Q: The target is the bacterial ribonuclease VapC: MIVLATNVISEMMRSEPHPAVLAWVAAQPRTTLYTTSINRAEILYGVAALPPGRRRDSFHTVVTAIFSEDFAGRVLPFGDAAAEHYARIVTTRRAAGTPIEGFDALIAATTVAEGFRIATRDVGGFAGCGLEVIDPWHAPAA

The starting minibinder is: SKRRRELKRLRERLKEIIRTSPEFKDYEIRVGDIKEDEEFFTLYVVHEGKRRKIEGIVEIAYAPEPIVRSFIKMLIKQRFAEGGEDEE

The predicted pose of the binder on its target:
């Protein structure tokens, strides 16, 4: 089971996604791909920040479709099980002199609580969180 | 022109995605021509005797096929939930 971070989902929405990312995502069984409500919030914010108009409306439609259809039942909430993981992750990273961003800490904690891996371009952002981090831009398909 | 050929290929791609997707088996869908100066593609959809004109941004039509399929499905769902008929 793998959580797709915001930059992976955003890449798949582009006109011509990076070939390595496209190939890696296509190789995964669809039912093994998850995301989090925090990632959903980030993507919805990005759409809401677009200028009002038909382009923003179309992107809102495709984002709605992604989360209600492609990730149906696989959008993880930040829950009580993740709370202690969050505290450990934030304090561990702070003590190491590499503080983690607040939303990334919530995503990491949610992912750790499920025992899932994470796919992201920002490998450093999730380093030392107790997660296996996959970079689809540089990962072999096998 | 190079752009005109690209848009013709995009239109054929949309037709193929629709044709091969079981989600649309109960829908009659026609893909309109995509002109060089337009940012939107058009679908003419008939379902249960109701006729709807649906527009989507060309930019998203270039996304991977599963994304485009989900986008078209949601466009149809939203348009038919709004009610009203378009003639044409």
């Amino acid at each position: 089971m793998i959580v797709l971070a915001t930059n992976v989902i955003s890449e798949m929405m582009r006109s011509e996604p990076h070939p390595a990312v496209l190939a890696w995502v296509a190789a995964q069984p669809r039912t093994t791909l998850y995301t989090t409500s925090i990632n959903r919030a980030e993507i919805l914010y990005g759409v809401a920040a677009l200028p009002p108009g038909r382009r923003r409306d179309s992107f809102h439609t495709v984002v709605t479709a992604i989360f209600s259809e492609d990730f149906a039942g696989r959008v993880l909430p930040f829950g009580d099980a993740a709370a202690e993981h969050y505290a450990r992750i934030v304090t561990t990273r702070r003590a190491a002199g590499t503080p983690i961003e607040g939303f990334d800490a919530l995503i990491a904690a949610t992912t750790v609580a499920e025992g899932f891996r994470i796919a992201t371009r920002d490998v450093g952002g999730f380093a030392g969180c107790g997660l296996e981090v996959i970079d689809p831009w540089h990962a072999p398909a096998a | 022109s190079k752009r005109r050929r690209e848009l013709k290929r995009l239109r054929e791609r949309l037709k193929e995605i629709i044709r091969t997707s079981p989600e649309f088996k109960d829908y009659e869908i026609r893909v309109g021509d995509i002109k060089e100066d337009e940012e939107f593609f058009t679908l003419y959809v008939v379902h249960e005797g109701k006729r709807r004109k649906i527009e989507g941004i060309v930019e998203i039509a270039y996304a991977p096929e599963p994304i485009v399929r989900s986008f078209i499905k949601m466009l149809i769902k939203q348009r038919f939930a709004e009610g009203g008929e378009d003639e044409e």

A: All structures and binding effects here come from computation, not measurement.

Q: True or false: I57D+K77R would cost the binder some of its binding.

A: True, binding is predicted to drop. The binder's strand residue I57 rests against the target's R55 and S58, while K77, on helix 3, only grazes target E69. The variant has no reliable pose. Trading a greasy contact for a short, charged aspartate may be the problem, though the two changes can't be separated.

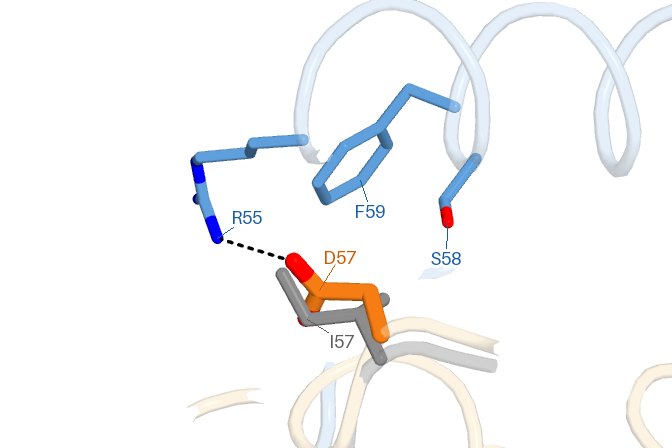
I57D near target R55, S58 and F59, with the old side chain gray, the new one orange and target residues blue. The close-ups each come from a single predicted structure, whose polar contacts are dashed; the discussion ignores those that don't recur across predictions.

Q: Would E55D+Q78K outcompete the running best for the target?

A: No, it is predicted to lose badly. Binder E55, on a strand, forms a salt bridge with target R54, and Q78, on helix 3, hydrogen-bonds to target T61. No dependable pose remains. Aspartate keeps the charge but may lack the reach, and lysine may suit T61 less well.

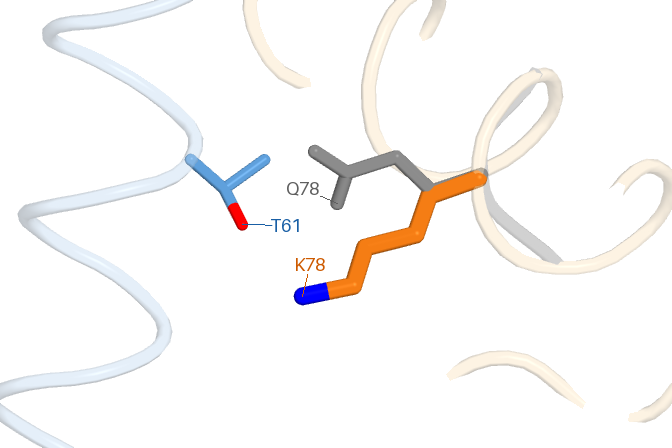
Q78K beside target T61, with the variant laid onto the earlier pose.

Q: Is F40M+M74Q favourable or unfavourable for binding?

A: Strongly unfavourable in the prediction. The binder's strand residue F40 lies against target R54, and M74, on helix 3, covers target T61, T64 and A65. The variant's placement is uncertain, but losing an aromatic ring and making a hydrophobic contact polar could both hurt.

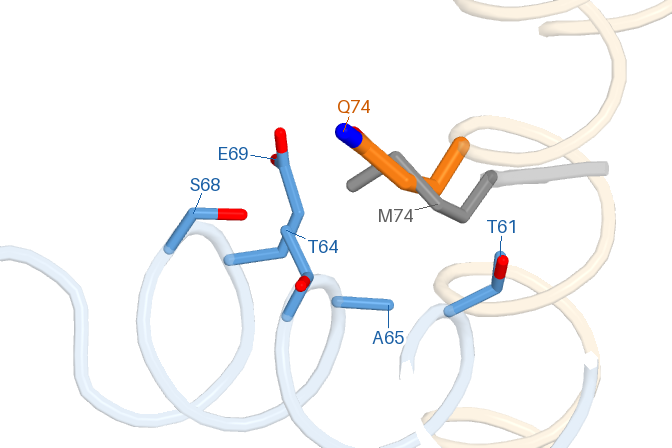
M74Q near target T61, T64, A65, S68 and E69.

Q: True or false: Y62N+L75H would weaken binding.

A: True, a large loss is predicted. Binder Y62, on helix 2, touches S15 in a target loop, and L75, on helix 3, touches target T61. The variant finds no convincing pose, perhaps because both replacements offer less nonpolar surface.

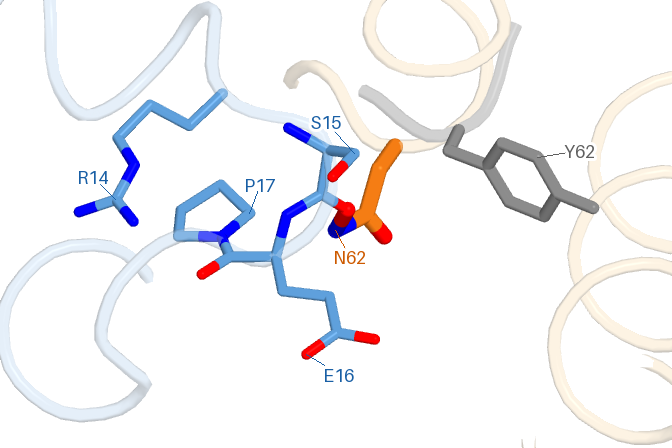
Y62N beside target R14, S15, E16 and P17.

Q: Would A63D+I67D beat the running best?

A: No, it is expected to fall far behind. The binder's loop residue A63 brushes target M12 through S15, and I67, on helix 3, meets target I66. No pose is trustworthy, but aspartates near this greasy patch would probably be costly to strip of water.

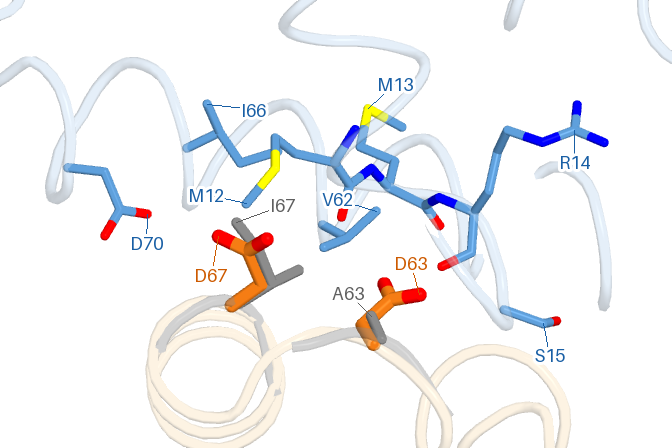
A63D+I67D laid onto the earlier pose, near target M12 through S15, V62, I66 and D70.

Q: How does E55K+K73N affect binding?

A: Very unfavourably, by prediction. Binder E55 pairs with target R54, and K73, on helix 3, with target E69. Reversing one charge and removing the other would forfeit both salt bridges, which may be why no clear pose emerges.

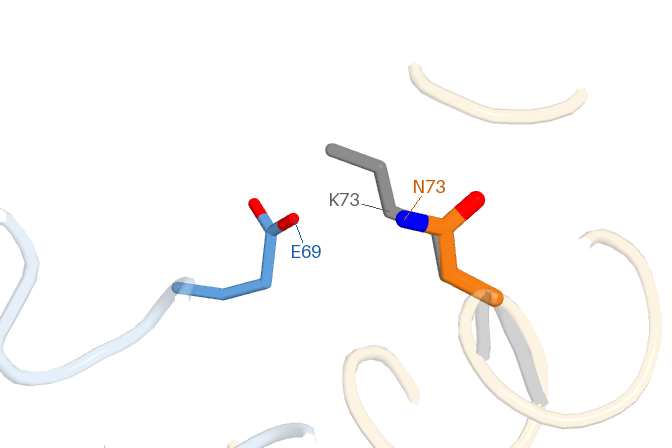
K73N beside target E69, with the variant laid onto the earlier pose.

Q: True or false: P66F+F71Y would cost some binding.

A: False; predicted binding improves, and this becomes the running best. Both sit on binder helix 3. P66 hardly reaches target D70, whereas F66 settles against target M12. Y71 keeps the old ring's contacts with target T61 and V62 but gives up S58. The added hydrophobic contact is a plausible cause, though neither change is tested alone.

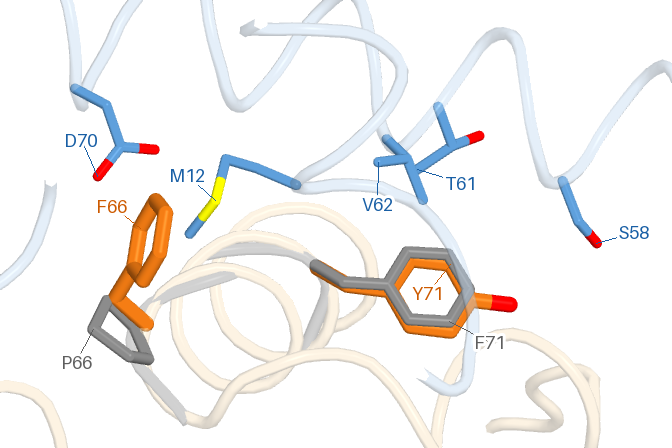
P66F+F71Y with target M12, S58, T61, V62 and D70.

Q: Would F40D+I60L outcompete the running best?

A: No, the prediction puts it far behind, without a reliable pose. Binder F40 leans on target R54, and I60, on helix 2, nestles against target S58, F59 and V62. Aspartate might attract arginine but lacks a flat ring to rest against it, and leucine branches differently from isoleucine. Either could matter.

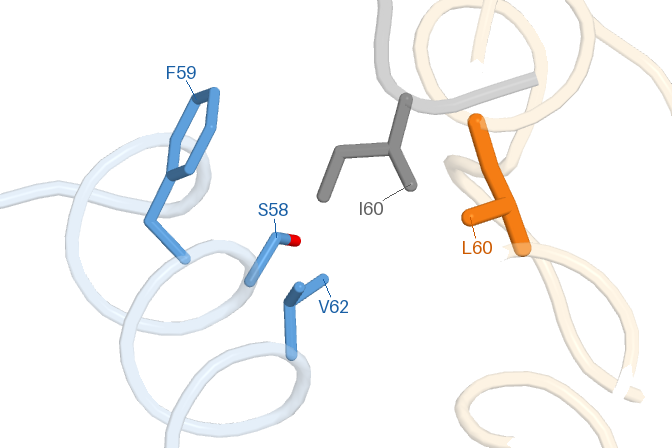
I60L laid onto the earlier pose, beside target S58, F59 and V62.

Q: Is E55D+S70I favourable or unfavourable?

A: Markedly unfavourable, as computed. The shorter D55 only skims target R54, losing the salt bridge. On binder helix 3, I70 touches target A65 and E69 but cannot make serine's hydrogen bond to target D70. Binder Y71, K73 and M74 each lose a contact too, suggesting that the helix sits less snugly.

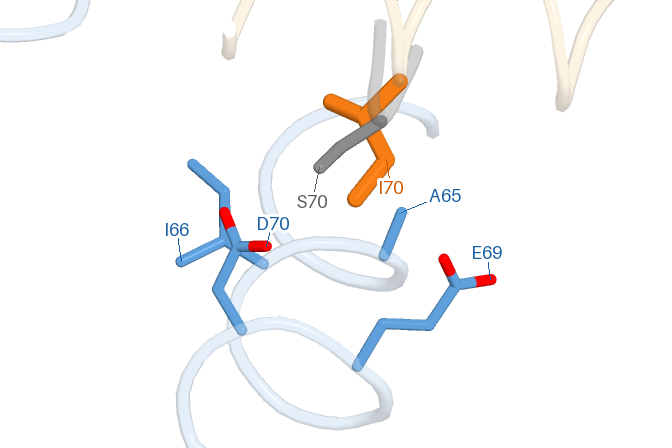
S70I among target A65, I66, E69 and D70.

Q: True or false: I60V+S70A would reduce binding.

A: True, and the predicted loss is large, with no settled pose. Valine offers less bulk than binder I60 against target S58, F59 and V62, and alanine lacks the hydroxyl that bonds to target D70. Even small trims may matter here.

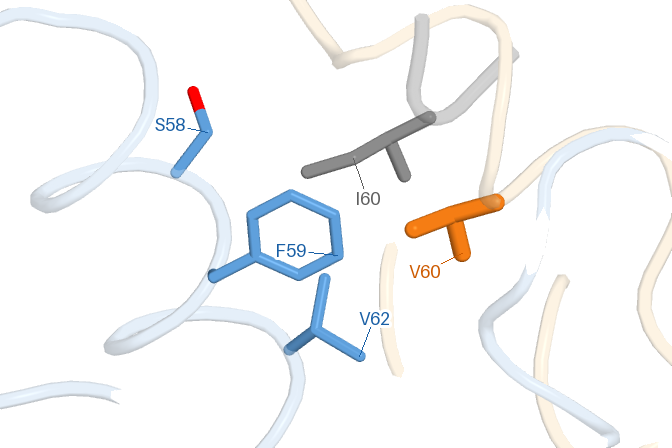
I60V beside target S58, F59 and V62.

Q: Would S70P+Q78L win against the running best?

A: No, it is predicted to lose by a wide margin. Binder P70 touches target A65 and D70 without the hydrogen bond, and proline may strain the helix. L78 only grazes target T61, as Q78 does in the running best. New contacts from binder F66 to target V25 and binder I67 to target M12 apparently don't compensate.

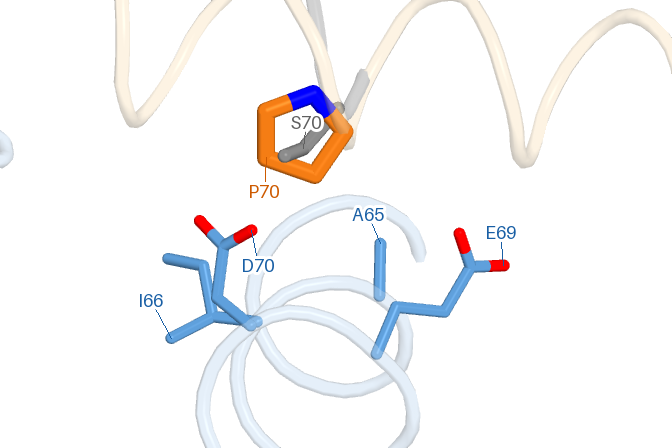
S70P among target A65, I66, E69 and D70.

Q: What does E59D+V68I do for binding?

A: The predicted effect is favourable, making this the running best. On binder helix 2, D59 keeps glutamate's salt bridge to target R55 and its contact with target F59. Position 68, on helix 3, has no steady target contact before or after. Binder Y62 gains target E16 and P17, while binder I60 loses target S58 and F59, and binder P64 loses P17. Binder E6 also approaches the like-charged E16. These mixed shifts don't clearly explain the gain.

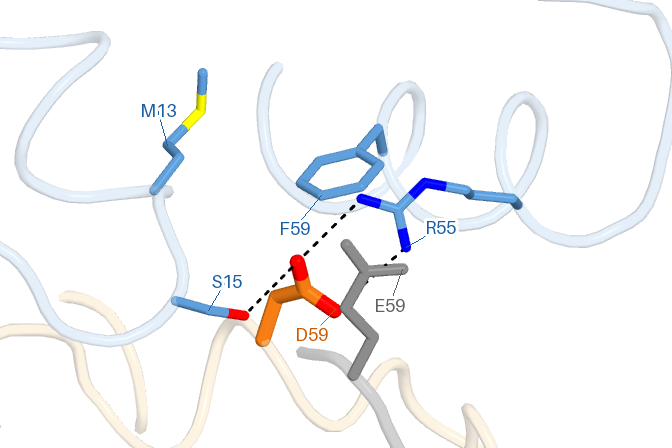
E59D near target M13, S15, R55 and F59.

Q: True or false: E12R+Q78R would cost some binding.

A: True, the modelled binding weakens. Binder position 12, on helix 1, makes no lasting target contact either way, and R78 hydrogen-bonds to target T61 just as Q78 does in the running best. The contacts don't account for the loss.

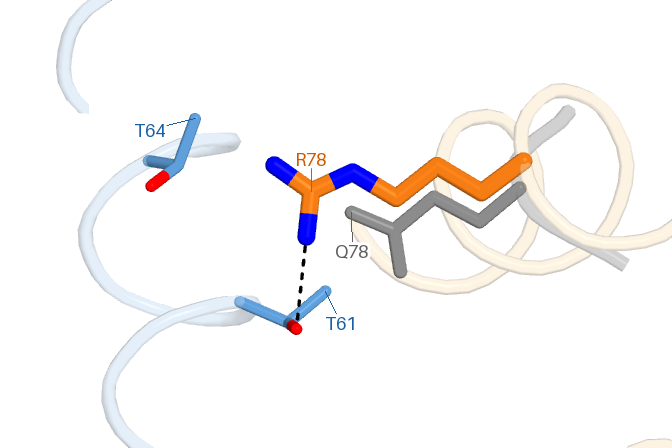
Q78R beside target T61 and T64.

Q: Would G56V+Q78R outcompete the running best?

A: Yes, it is predicted to, and both changes carry forward. Binder R78 again keeps the bond to target T61, and neither G56 nor V56 steadily touches the target. Valine suits strands better than glycine, so it may steady the one bearing binder E55 and I57. Since Q78R appears in both a loss and a gain, its companion seems to matter.

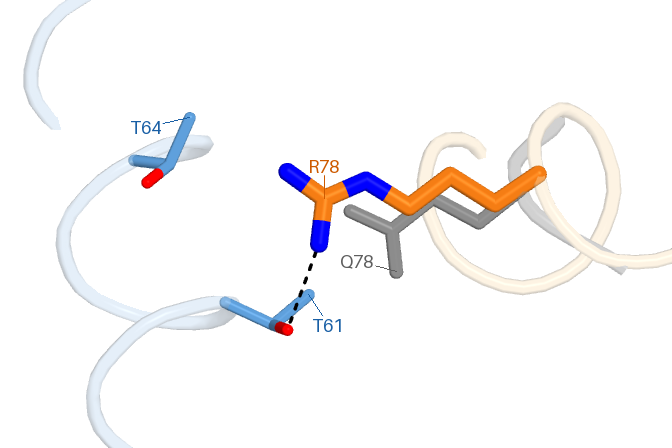
Q78R near target T61 and T64.

Q: Is F66W+L75E favourable or unfavourable?

A: Strongly unfavourable, the prediction says. Binder F66 now lies against target V25, R30 and D70, and tryptophan trades V25 for M12. E75 presses on target T61, which leucine now only brushes. Binder I57 gains target R54, but binder Y62 loses target P17 and binder S70 loses target E69. The larger ring may unseat the binder, or the new charge may be poorly accommodated.

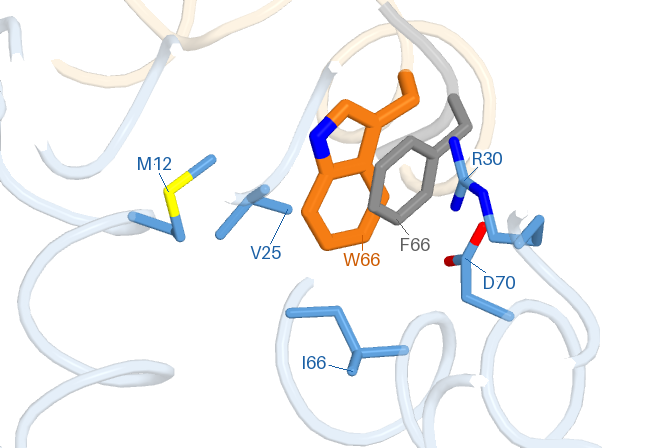
F66W among target M12, V25, R30, I66 and D70.

Q: True or false: D59N+S70L would weaken binding.

A: True, a steep loss is predicted, with no credible pose. Asparagine lacks the charge that pairs binder D59 with target R55, and leucine cannot replace binder S70's hydrogen bond to target D70. Losing either link could contribute.

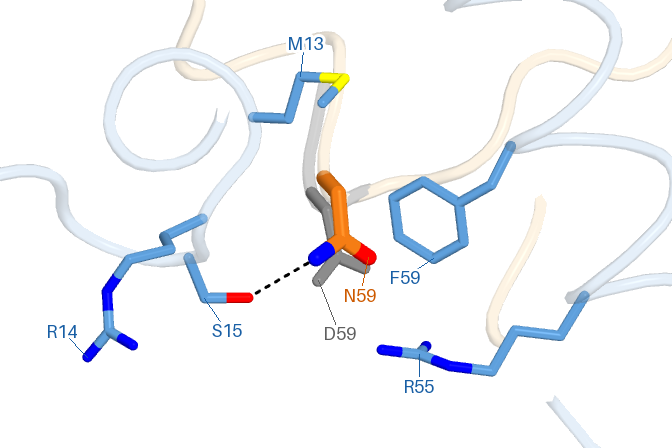
D59N near target M13, R14, S15, R55 and F59.

Q: Which design comes out best overall?

A: The one carrying G56V+E59D+P66F+V68I+F71Y+Q78R, predicted to bind far better than the start and with a confidently modelled interface: SKRRRELKRLRERLKEIIRTSPEFKDYEIRVGDIKEDEEFFTLYVVHEGKRRKIEVIVDIAYAPEFIIRSYIKMLIKRRFAEGGEDEE

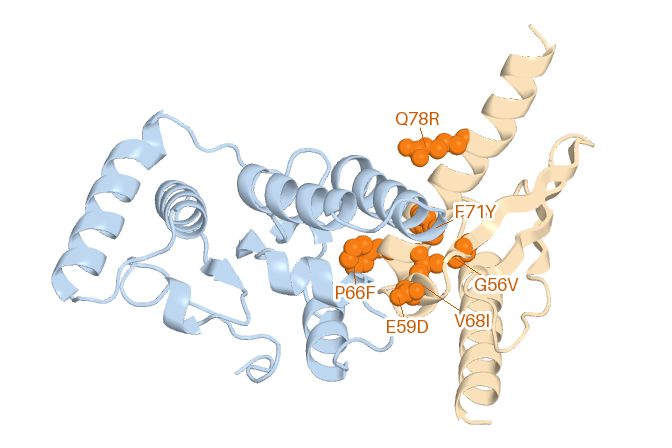
The final complex, with the target pale blue, the binder pale orange and side chains that differ from the start as orange spheres.

Q: What does this target want from a binder?

A: The predictions favour a hydrophobic centre edged with matched charges, though paired changes leave each residue's share uncertain. Binder I57, I60, Y71 and M74 cover the target helix from R55 to A65. Binder P64, F66 and I67 reach the patch around target M12, L22, V25 and I66, while the rings of binder F40 and Y62 meet target R54 and the S15 loop.

The favoured polar partners are glutamate at binder position 55 for target R54, aspartate at 59 for R55, lysine at 73 for E69, serine at 70 for D70, and a hydrogen bond from 78 to T61. Every variant replacing binder S70 is predicted to fare far worse. The predictions also argue against breaking those salt bridges, putting polar or acidic groups at the hydrophobic contacts, reshaping I60, or enlarging F66 to tryptophan.